User: How does a nanobody hold a surface where an exposed tryptophan and isoleucines lie among charged side chains? That is the problem posed by this site on an archaeal biotin--[acetyl-CoA-carboxylase] ligase.

Target sequence: MKFEIRRYKEVESTNDVAKELAMEGASEGTTVIAEKQTKGRGRYGKQWISPEGGVYLSIVLRPKIDPEESPKITFIAGVAVAKAIRELYNIDAKIKWPNDVLIREKKVCGILTEIKVTDLVNFVILGIGINANVKVEEFPREIREGATSLMKEVGKEIDIDKLIDKVLKNIEFYYSIFKKDGFDRILQEWSKLSATLWRKVRITTKSGTVEGTAIGIDKNGSLIVETSERKIERVIAGECFHL

Starting nanobody: QVQLVESGGGLVQAGDSLRLSCAASGRTDSIYFMAWFRQAPGKEREFVAAILWSFDVTYYADSVRGRFTISKDNAKNTVNLRMNSLKSEDTAIYYCAALEFTLRKGLPIEEIYLYWGQGTQVTVSS

Structure prediction before any mutation:
Amino acid sequence: MKFEIRRYKEVESTNDVAKELAMEGASEGTTVIAEKQTKGRGRYGKQWISPEGGVYLSIVLRPKIDPEESPKITFIAGVAVAKAIRELYNIDAKIKWPNDVLIREKKVCGILTEIKVTDLVNFVILGIGINANVKVEEFPREIREGATSLMKEVGKEIDIDKLIDKVLKNIEFYYSIFKKDGFDRILQEWSKLSATLWRKVRITTKSGTVEGTAIGIDKNGSLIVETSERKIERVIAGECFHL
Amino acid sequence: QVQLVESGGGLVQAGDSLRLSCAASGRTDSIYFMAWFRQAPGKEREFVAAILWSFDVTYYADSVRGRFTISKDNAKNTVNLRMNSLKSEDTAIYYCAALEFTLRKGLPIEEIYLYWGQGTQVTVSS
């Protein structure tokens, strides 16, 4: 896969720009990068705060997968970003299921995948937001305490272009492994980087709350939770809170 | 079906060491994790240690890190918990658990089985 970079100073959302390009036939690897987003999105209608200094990018992917396999793309991105941070800055970046990268329990990266389905997955928009040189103290009060930035953790301004290059190279690497050999190696790497496995968790889903110990990830990326009743529950999607 | 049998519990004094073993028998080819939990009287069951079977990746609760070591013996399908520098707070029934994922050919979803042993008592006297 070859990346074709489309750079913008400001957009509403890089996912929206990438989706429009994909609807117009943009090839796999078309990558939208913006310096700022005015309507950045997180999961479940939440906002991703996107001031200048962060990394905001979206990649058009065209994997030959069924819709229920789309969470696997989120796992690829999590591994790619966590490894990039570890390799560039020697910082213990970990992944919170399903789509967050943490440093010392604070969110530094959010990942949002969106899909277009006809009969099969037509395309995936892989959105990645990284708090690179952002001032987290200027974030809304509600999210400030749970957030960090690479600049804060490294102690100096970081080279954004070097970070983007490393993230994209890691995505290419793990995406090609996924296409050739399937999800198992991605899951292996994810497990080594997990902040969630063997932790007490509460997960809010559309149907309610699941609480217990995270004990595994299944072949499609669902979280396996052992509840207090010596039972297991398989959670396909939800908002995970580490307890 | 997997069956788990714990052994090695007993009464020891604070500062002592103890080794627990958990032998898995039956259909063990698809074991993904093996783990130890413990439950003290009047308290909730808590995680102690786990091992990712295929890759020897280990996990520990903060309360035991540095004192306890989980290891495996693939030839015997056995997981061991070596407990050093025992404290009275370590007194509990220790349970072995095994998580098995089985993917049958032609099925779209993994079958997931969680097995528990009957437990072994560890008592640490001061």
């Amino acid at each position: 896969m070859k990346f074709e970079i489309r750079r913008y100073k400001e957009v509403e959302s890089t996912n929206d720009v990438a989706k429009e390009l994909a609807m117009e036939g943009a090839s796999e690897g078309t990558t939208v990068i913006a310096e700022k987003q005015t309507k950045g999105r997180g999961r479940y209608g939440k906002q991703w705060i996107s001031p200048e200094g962060g990394v905001y990018l979206s990649i058009v992917l065209r994997p030959k997968i069924d819709p229920e396999e789309s969470p696997k793309i989120t796992f690829i991105a999590g591994v790619a970003v966590a490894k990039a941070i570890r390799e560039l800055y020697n910082i213990d970046a970990k992944i919170k299921w399903p789509n967050d990268v943490l440093i010392r329990e604070k969110k530094v990266c959010g990942i949002l995948t969106e899909i277009k389905v006809t009969d099969l997955v037509n395309f995936v928009i892989l959105g990645i937001g990284i708090n690179a040189n952002v001032k987290v103290e200027e974030f809304p009060r509600e999210i400030r305490e749970g957030a960090t930035s690479l600049m804060k953790e490294v102690g100096k301004e970081i080279d954004i272009d070097k970070l983007i290059d490393k993230v994209l190279k890691n995505i290419e690497f793990y995406y090609s492994i996924f296409k050739k050999d399937g999800f198992d190696r991605i899951l292996q790497e994810w497990s080594k980087l997990s902040a969630t496995l063997w932790r007490k968790v509460r997960i809010t889903t559309k149907s309610g709350t699941v609480e217990g110990t995270a004990i595994g990830i299944d072949k499609n990326g669902s979280l396996i939770v052992e509840t207090s009743e010596r039972k297991i529950e398989r959670v396909i999607a939800g908002e995970c809170f580490h307890l | 079906q997997v069956q788990l049998v714990e052994s090695g519990g007993g009464l020891v004094q604070a500062g002592d060491s103890l080794r627990l073993s958990c032998a898995a028998s039956g259909r063990t080819d698809s074991i993904y994790f093996m783990a130890w939990f413990r439950q003290a009287p009047g308290k909730e069951r808590e995680f102690v240690a786990a091992i990712l079977w295929s890759f020897d990746v280990t996990y520990y609760a903060d309360s035991v890190r540095g004192r306890f070591t989980i290891s495996k013996d693939n030839a015997k399908n056995t997981v061991n918990l070596r407990m050093n520098s025992l404290k009275s707070e370590d007194t509990a029934i220790y349970y072995c658990a095994a998580l098995e994922f089985t993917l049958r050919k032609g099925l779209p979803i993994e079958e997931i089985y969680l097995y528990w042993g009957q437990g072994t008592q560890v008592t640490v006297s001061s």

Model: It has to cover the greasy groups while leaving nearby charges with water or a partner. All structures and outcomes here are computational predictions, untested by experiment.

Numbering is sequential along each chain, with no antibody scheme, and every residue above 126 is the target's. Initially, binder F33, A35, F37, F47, A50 and Y59 surround target W198. CDR3 lies across target I215, I224 and I232, and framework R45 forms a salt bridge with target E226.

User: What happens with A35M, A50M, I112L and L114E together, that is, A35->M, A50->M, I112->L and L114->E?

Model: The predicted effect is strongly negative, and no reliable pose emerges. Both alanines sit against target W198, where methionines may not fit. In CDR3, I112 touches target I224 and R234, while L114 touches I215, E226 and I232, an awkward setting for a new negative charge. No single mutation can be blamed.

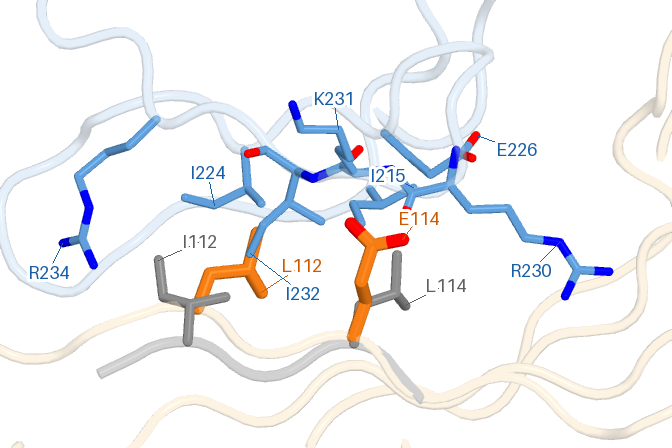
I112->L and L114->E overlaid on the earlier pose near target I215, I224, E226 and I232, with old side chains gray, new ones orange and target residues blue. These views use one predicted model apiece and draw its polar contacts as dashes; the text goes by what most predictions agree on, which may be fewer bonds.

User: What about F33->R with L114->N?

Model: This scores far below the starting design, again without a dependable pose. F33 in CDR1 covers target W198 and I215, and L114 also rests on I215. Placing charged and polar groups on that greasy patch plausibly costs packing.

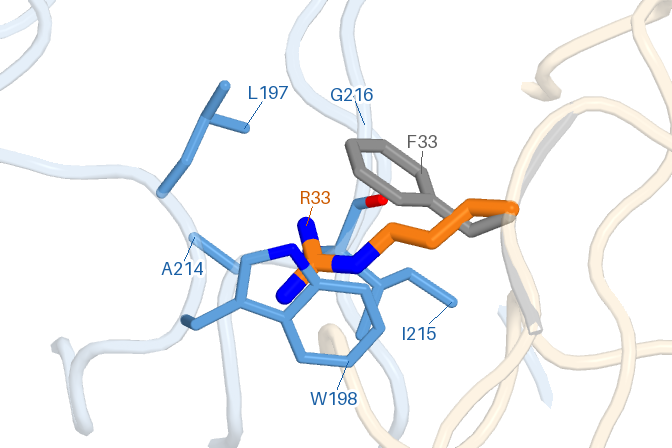
F33->R overlaid on the earlier pose near target W198 and I215.

User: And L52->M, V57->I, E100->Q and R104->L?

Model: Predicted affinity is higher, making this the best design so far. In CDR2, M52 grazes target S191, where leucine had no lasting contact, and I57 lies against K192 as valine did. CDR3 positions 100 and 104 have no stable target contact before or after. Slightly fuller CDR2 packing may help, but the contacts explain little.

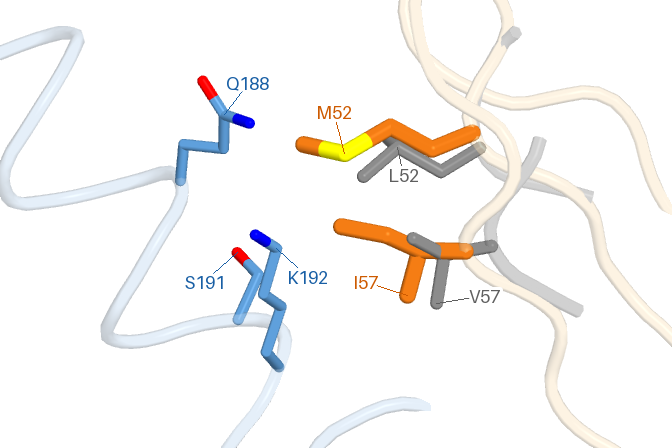
V57->I and L52->M beside target Q188, S191 and K192.

User: Building on that, what does E110->Y do?

Model: Predicted affinity is much lower, and the model finds no convincing pose. E110 in CDR3 rests on target K219, and its backbone hydrogen-bonds to R234. Although it sits near the like-charged D218, glutamate may suit these basic neighbors better than a bulky ring does.

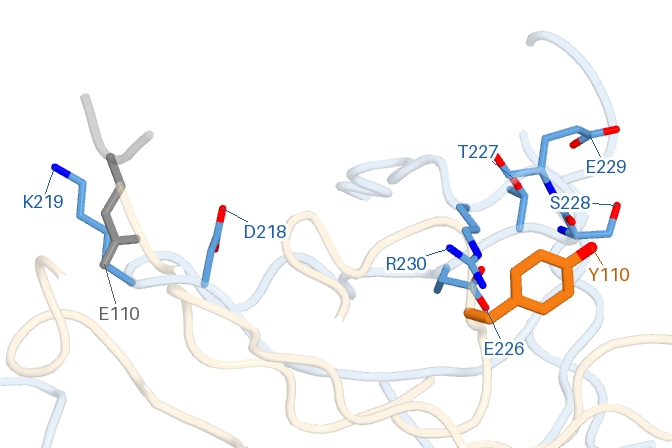
E110->Y overlaid on the earlier pose, with target D218, K219 and E226 to R230.

User: How does D29->F fare?

Model: It scores far below the best design so far, with no trustworthy pose. D29 in CDR1 has no persistent target contact, so the interface does not explain this. An effect on the loop's shape is one possibility.

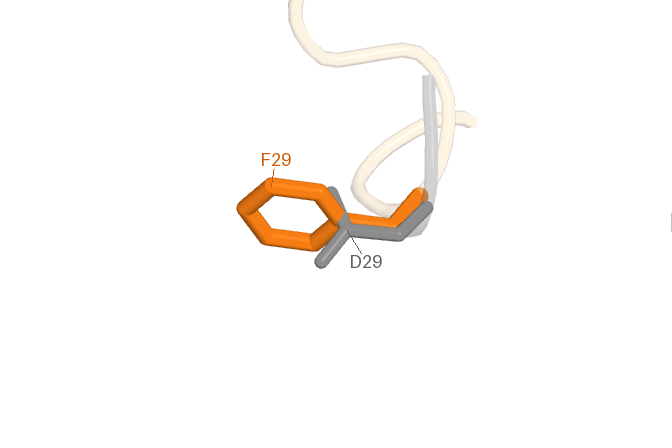
D29->F overlaid on the earlier pose, with no target residue close enough to draw.

User: What comes of S54->K and Y113->K?

Model: The predicted effect is positive, and both carry forward. S54 in CDR2 had no regular partner, whereas the longer, positive lysine forms a salt bridge with target D184 on a helix. CDR3 position 113 only brushes I232 either way. The bridge is the likelier cause, though this step does not isolate it.

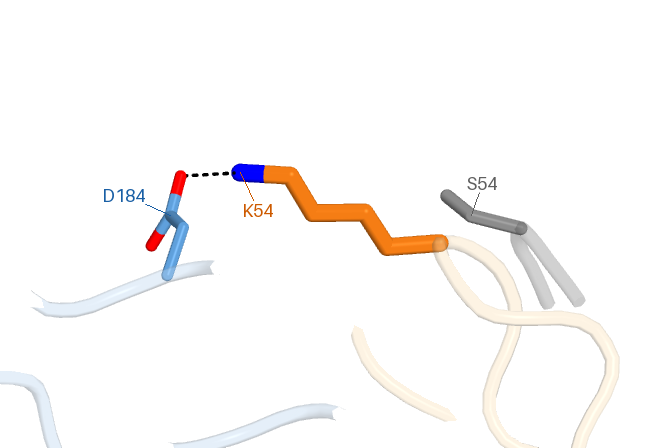
S54->K beside target D184.

User: Next, Y59->W and K113->W?

Model: The pair scores below the best design so far. Y59 in CDR2 packs against target L197 and W198 and hydrogen-bonds to the backbone of S191. Tryptophan touches those same residues but loses the bond, while W113 still only skims I232. The missing bond may matter, but either mutation could be responsible.

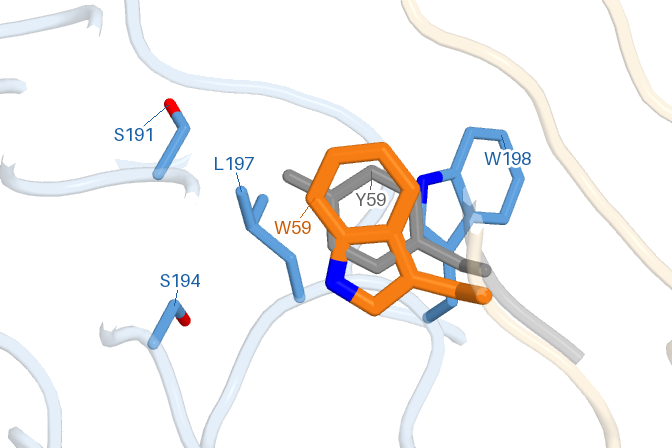
Y59->W among target S191, L197 and W198.

User: What does F33->S do alone?

Model: Predicted affinity is higher, so S33 joins the best design so far. Serine makes only glancing contact with target W198 and I215, which phenylalanine covered, but neighboring binder Y32 now settles against target G216. Removing the ring perhaps lets CDR1 approach the strand more closely.

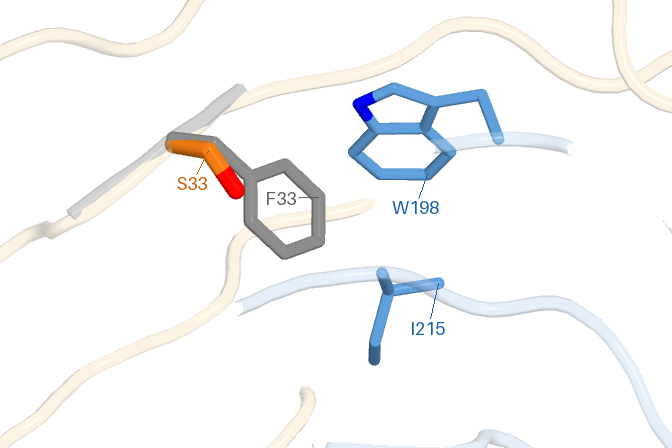
F33->S near target W198 and I215.

User: And L103->I?

Model: It scores about level, and leucine stays. This CDR3 residue only grazes target K219, and isoleucine loses even that, suggesting the contact contributes little.

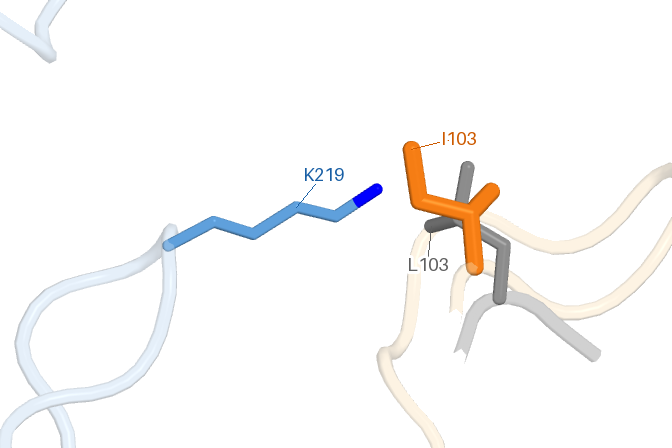
L103->I near target K219.

User: What about A50->M by itself?

Model: The predicted effect is strongly negative. Methionine still touches target W198 from CDR2, as alanine did, but binder L114 loses its contact with I215. The longer side chain probably crowds the tryptophan and shifts the binder, which could also have contributed to the first step's result.

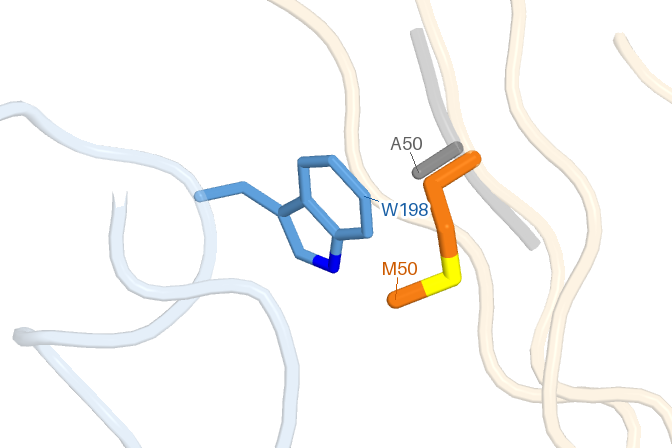
A50->M against target W198.

User: How do K54->I, Y59->L, P108->I and I112->V do together?

Model: They score far below the best design so far. I54 gives up the salt bridge to target D184. L59 keeps W198 but loses L197 and the S191 hydrogen bond, and binder I57 also leaves S191. In CDR3, I108 lacks proline's backbone hydrogen bond to K219, and the shorter V112 keeps I224 and I232 but misses R234. The damage may be cumulative.

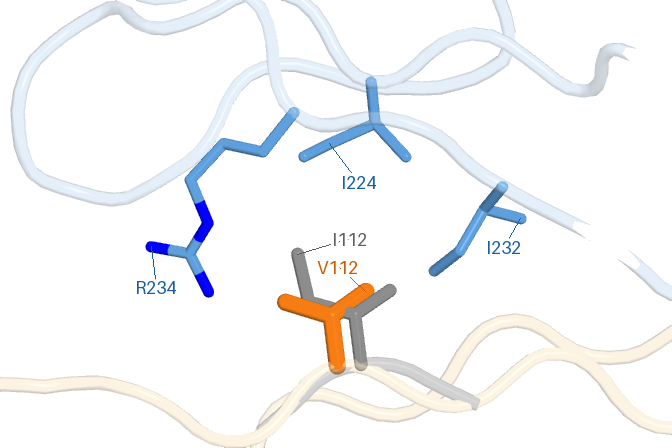
I112->V near target I224, I232 and R234.

User: What does the reversal M52->L show?

Model: Predicted affinity is essentially unchanged, and M52 is retained. Methionine by now packs against target S191, while leucine hardly reaches it. That extra contact seems dispensable in this background.

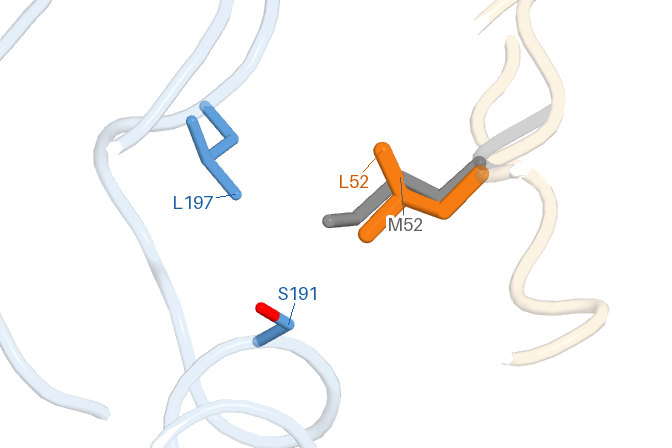
M52->L near target S191 and L197.

User: And L99->H?

Model: The predicted effect is neutral, so L99 remains. Histidine keeps this CDR3 position's contact with target I215 and adds W198, while binder E110 gains contact with D218. Meanwhile binder F101 leaves I217 and D218, and I112 leaves R234. The gains and losses may cancel.

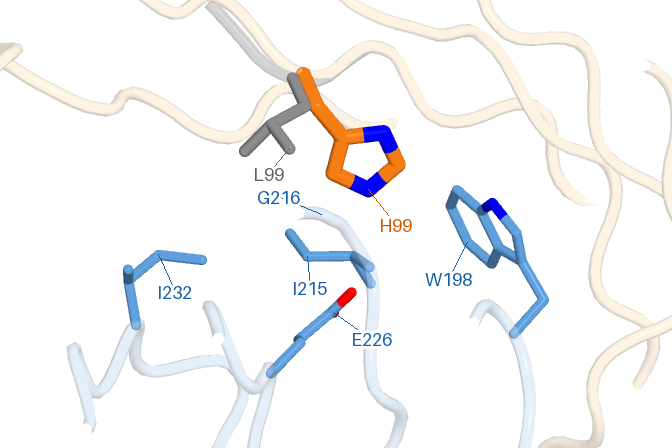
L99->H near target W198 and I215.

User: What happens with F55->W, Y59->I, F101->D and E111->Y?

Model: The variant scores about the same and is not kept. In CDR2, W55 adds target L187 to the existing Q188 contact, and I59 keeps L197 and W198 without the S191 hydrogen bond. In CDR3, D101 gives up I217, D218 and I224, and Y111 loses a faint touch on R234.

Elsewhere, binder Y32 leaves G216 and E110 leaves K219, but L103 reaches G216 and I224, and I57 reaches Q188. The new packing may compensate, so neither Y59 nor F101 looks indispensable.

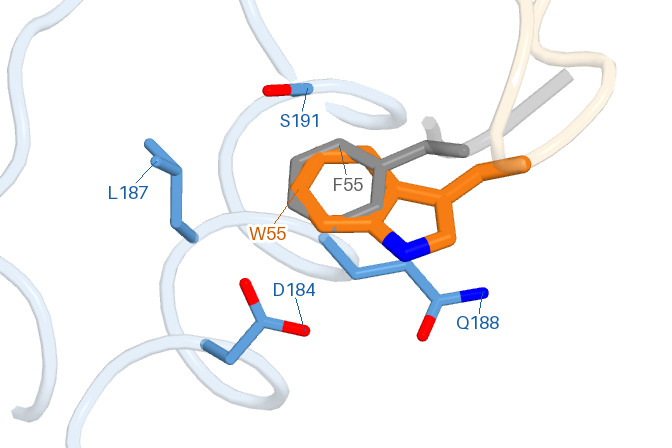
F55->W near target D184, L187, Q188 and S191.

User: How about S33->T with L99->F?

Model: Predicted affinity is lower. T33 presses on target W198, which serine only brushed, and F99 contacts I215 as leucine did, but binder L114 loses I215. Added bulk may displace L114, echoing A50->M, though the two mutations cannot be separated.

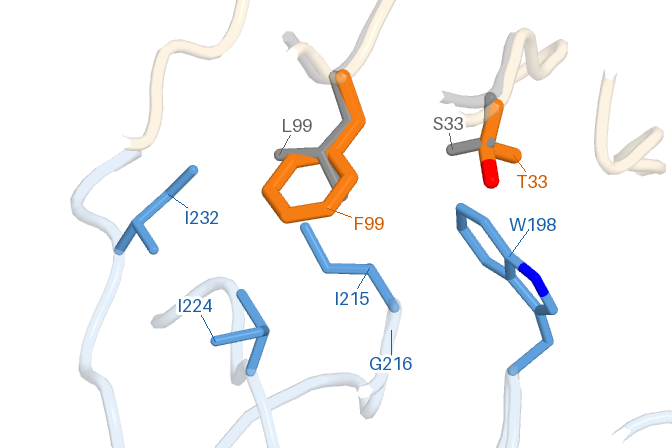
L99->F and S33->T near target W198, I215 and G216.

User: And S33->N, F55->L, Y59->T and F101->A?

Model: Their predicted effect is strongly negative. N33 packs on target W198 and hydrogen-bonds to the I215 backbone, and L55 keeps Q188. However, T59 retains only W198, and A101 loses its target contacts. Binder K54 also parts from D184, and E110 from K219. New contacts from binder L99 to I224, and from L107 to D184 and L187, apparently cannot make up for shrinking three aromatic side chains.

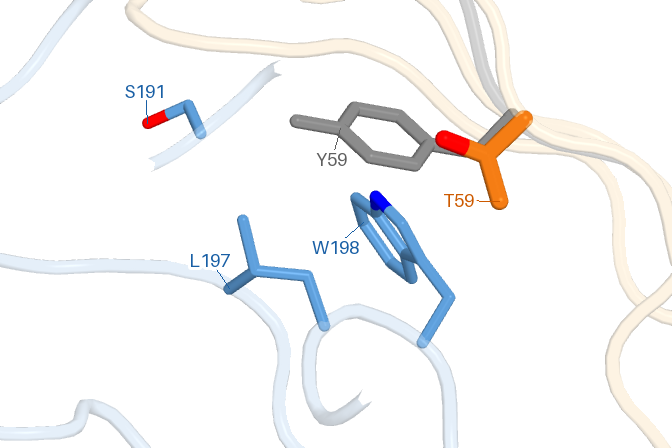
Y59->T near target S191, L197 and W198.

User: What about K54->L, I57->E, P108->L and L114->S?

Model: This scores far below the best design so far. L54 cannot pair with target D184, E57 keeps K192 but loses S191, and binder M52 leaves S191 too. L108 preserves the backbone bond to K219, while S114 holds I232 but loses I215 and E226. Binder R45 gains a hydrogen bond to the T227 backbone, yet the lost salt bridge and nonpolar packing plausibly outweigh it.

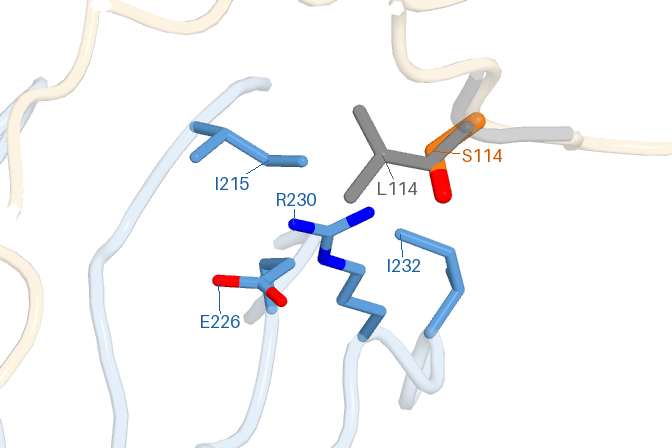
L114->S near target I215, E226 and I232.

User: Which design comes out best overall?

Model: It is the one carrying F33->S, L52->M, S54->K, V57->I, E100->Q, R104->L and Y113->K. It scores far above the start, with a confidently predicted interface.

Final sequence: QVQLVESGGGLVQAGDSLRLSCAASGRTDSIYSMAWFRQAPGKEREFVAAIMWKFDITYYADSVRGRFTISKDNAKNTVNLRMNSLKSEDTAIYYCAALQFTLLKGLPIEEIKLYWGQGTQVTVSS

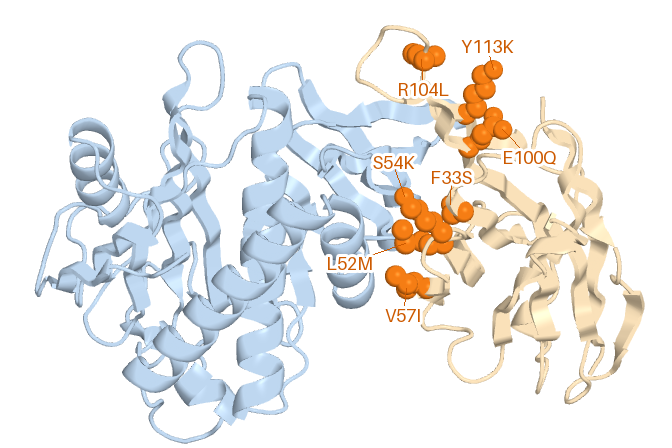
The whole final complex, with the target pale blue, the binder pale orange and side chains that differ from the start as orange spheres.

User: So what does this target want from a binder?

Model: The predictions favor a close fit around target W198, made by small binder residues A35 and A50 and aromatic F37, F47 and Y59. Serine is preferred to phenylalanine at binder position 33, with Y32 lying along target G216 and I217. Nonpolar L99, F101, I112 and L114 cover the strand residues I215, I217, I224 and I232, although histidine is tolerated at 99 and F101 can be replaced in one combination.

Around that core, the predictions favor binder K54 opposite target D184, R45 opposite E226 and E110 beside K219, with F55 and I57 against the helix. They disfavor methionine at 50 and aromatic replacements of D29 or E110. Polar residues at 114 and the replacement of K54 also look unfavorable, though these appear only alongside other mutations. Above all, they argue against added bulk near W198 that pulls binder L114 away from target I215.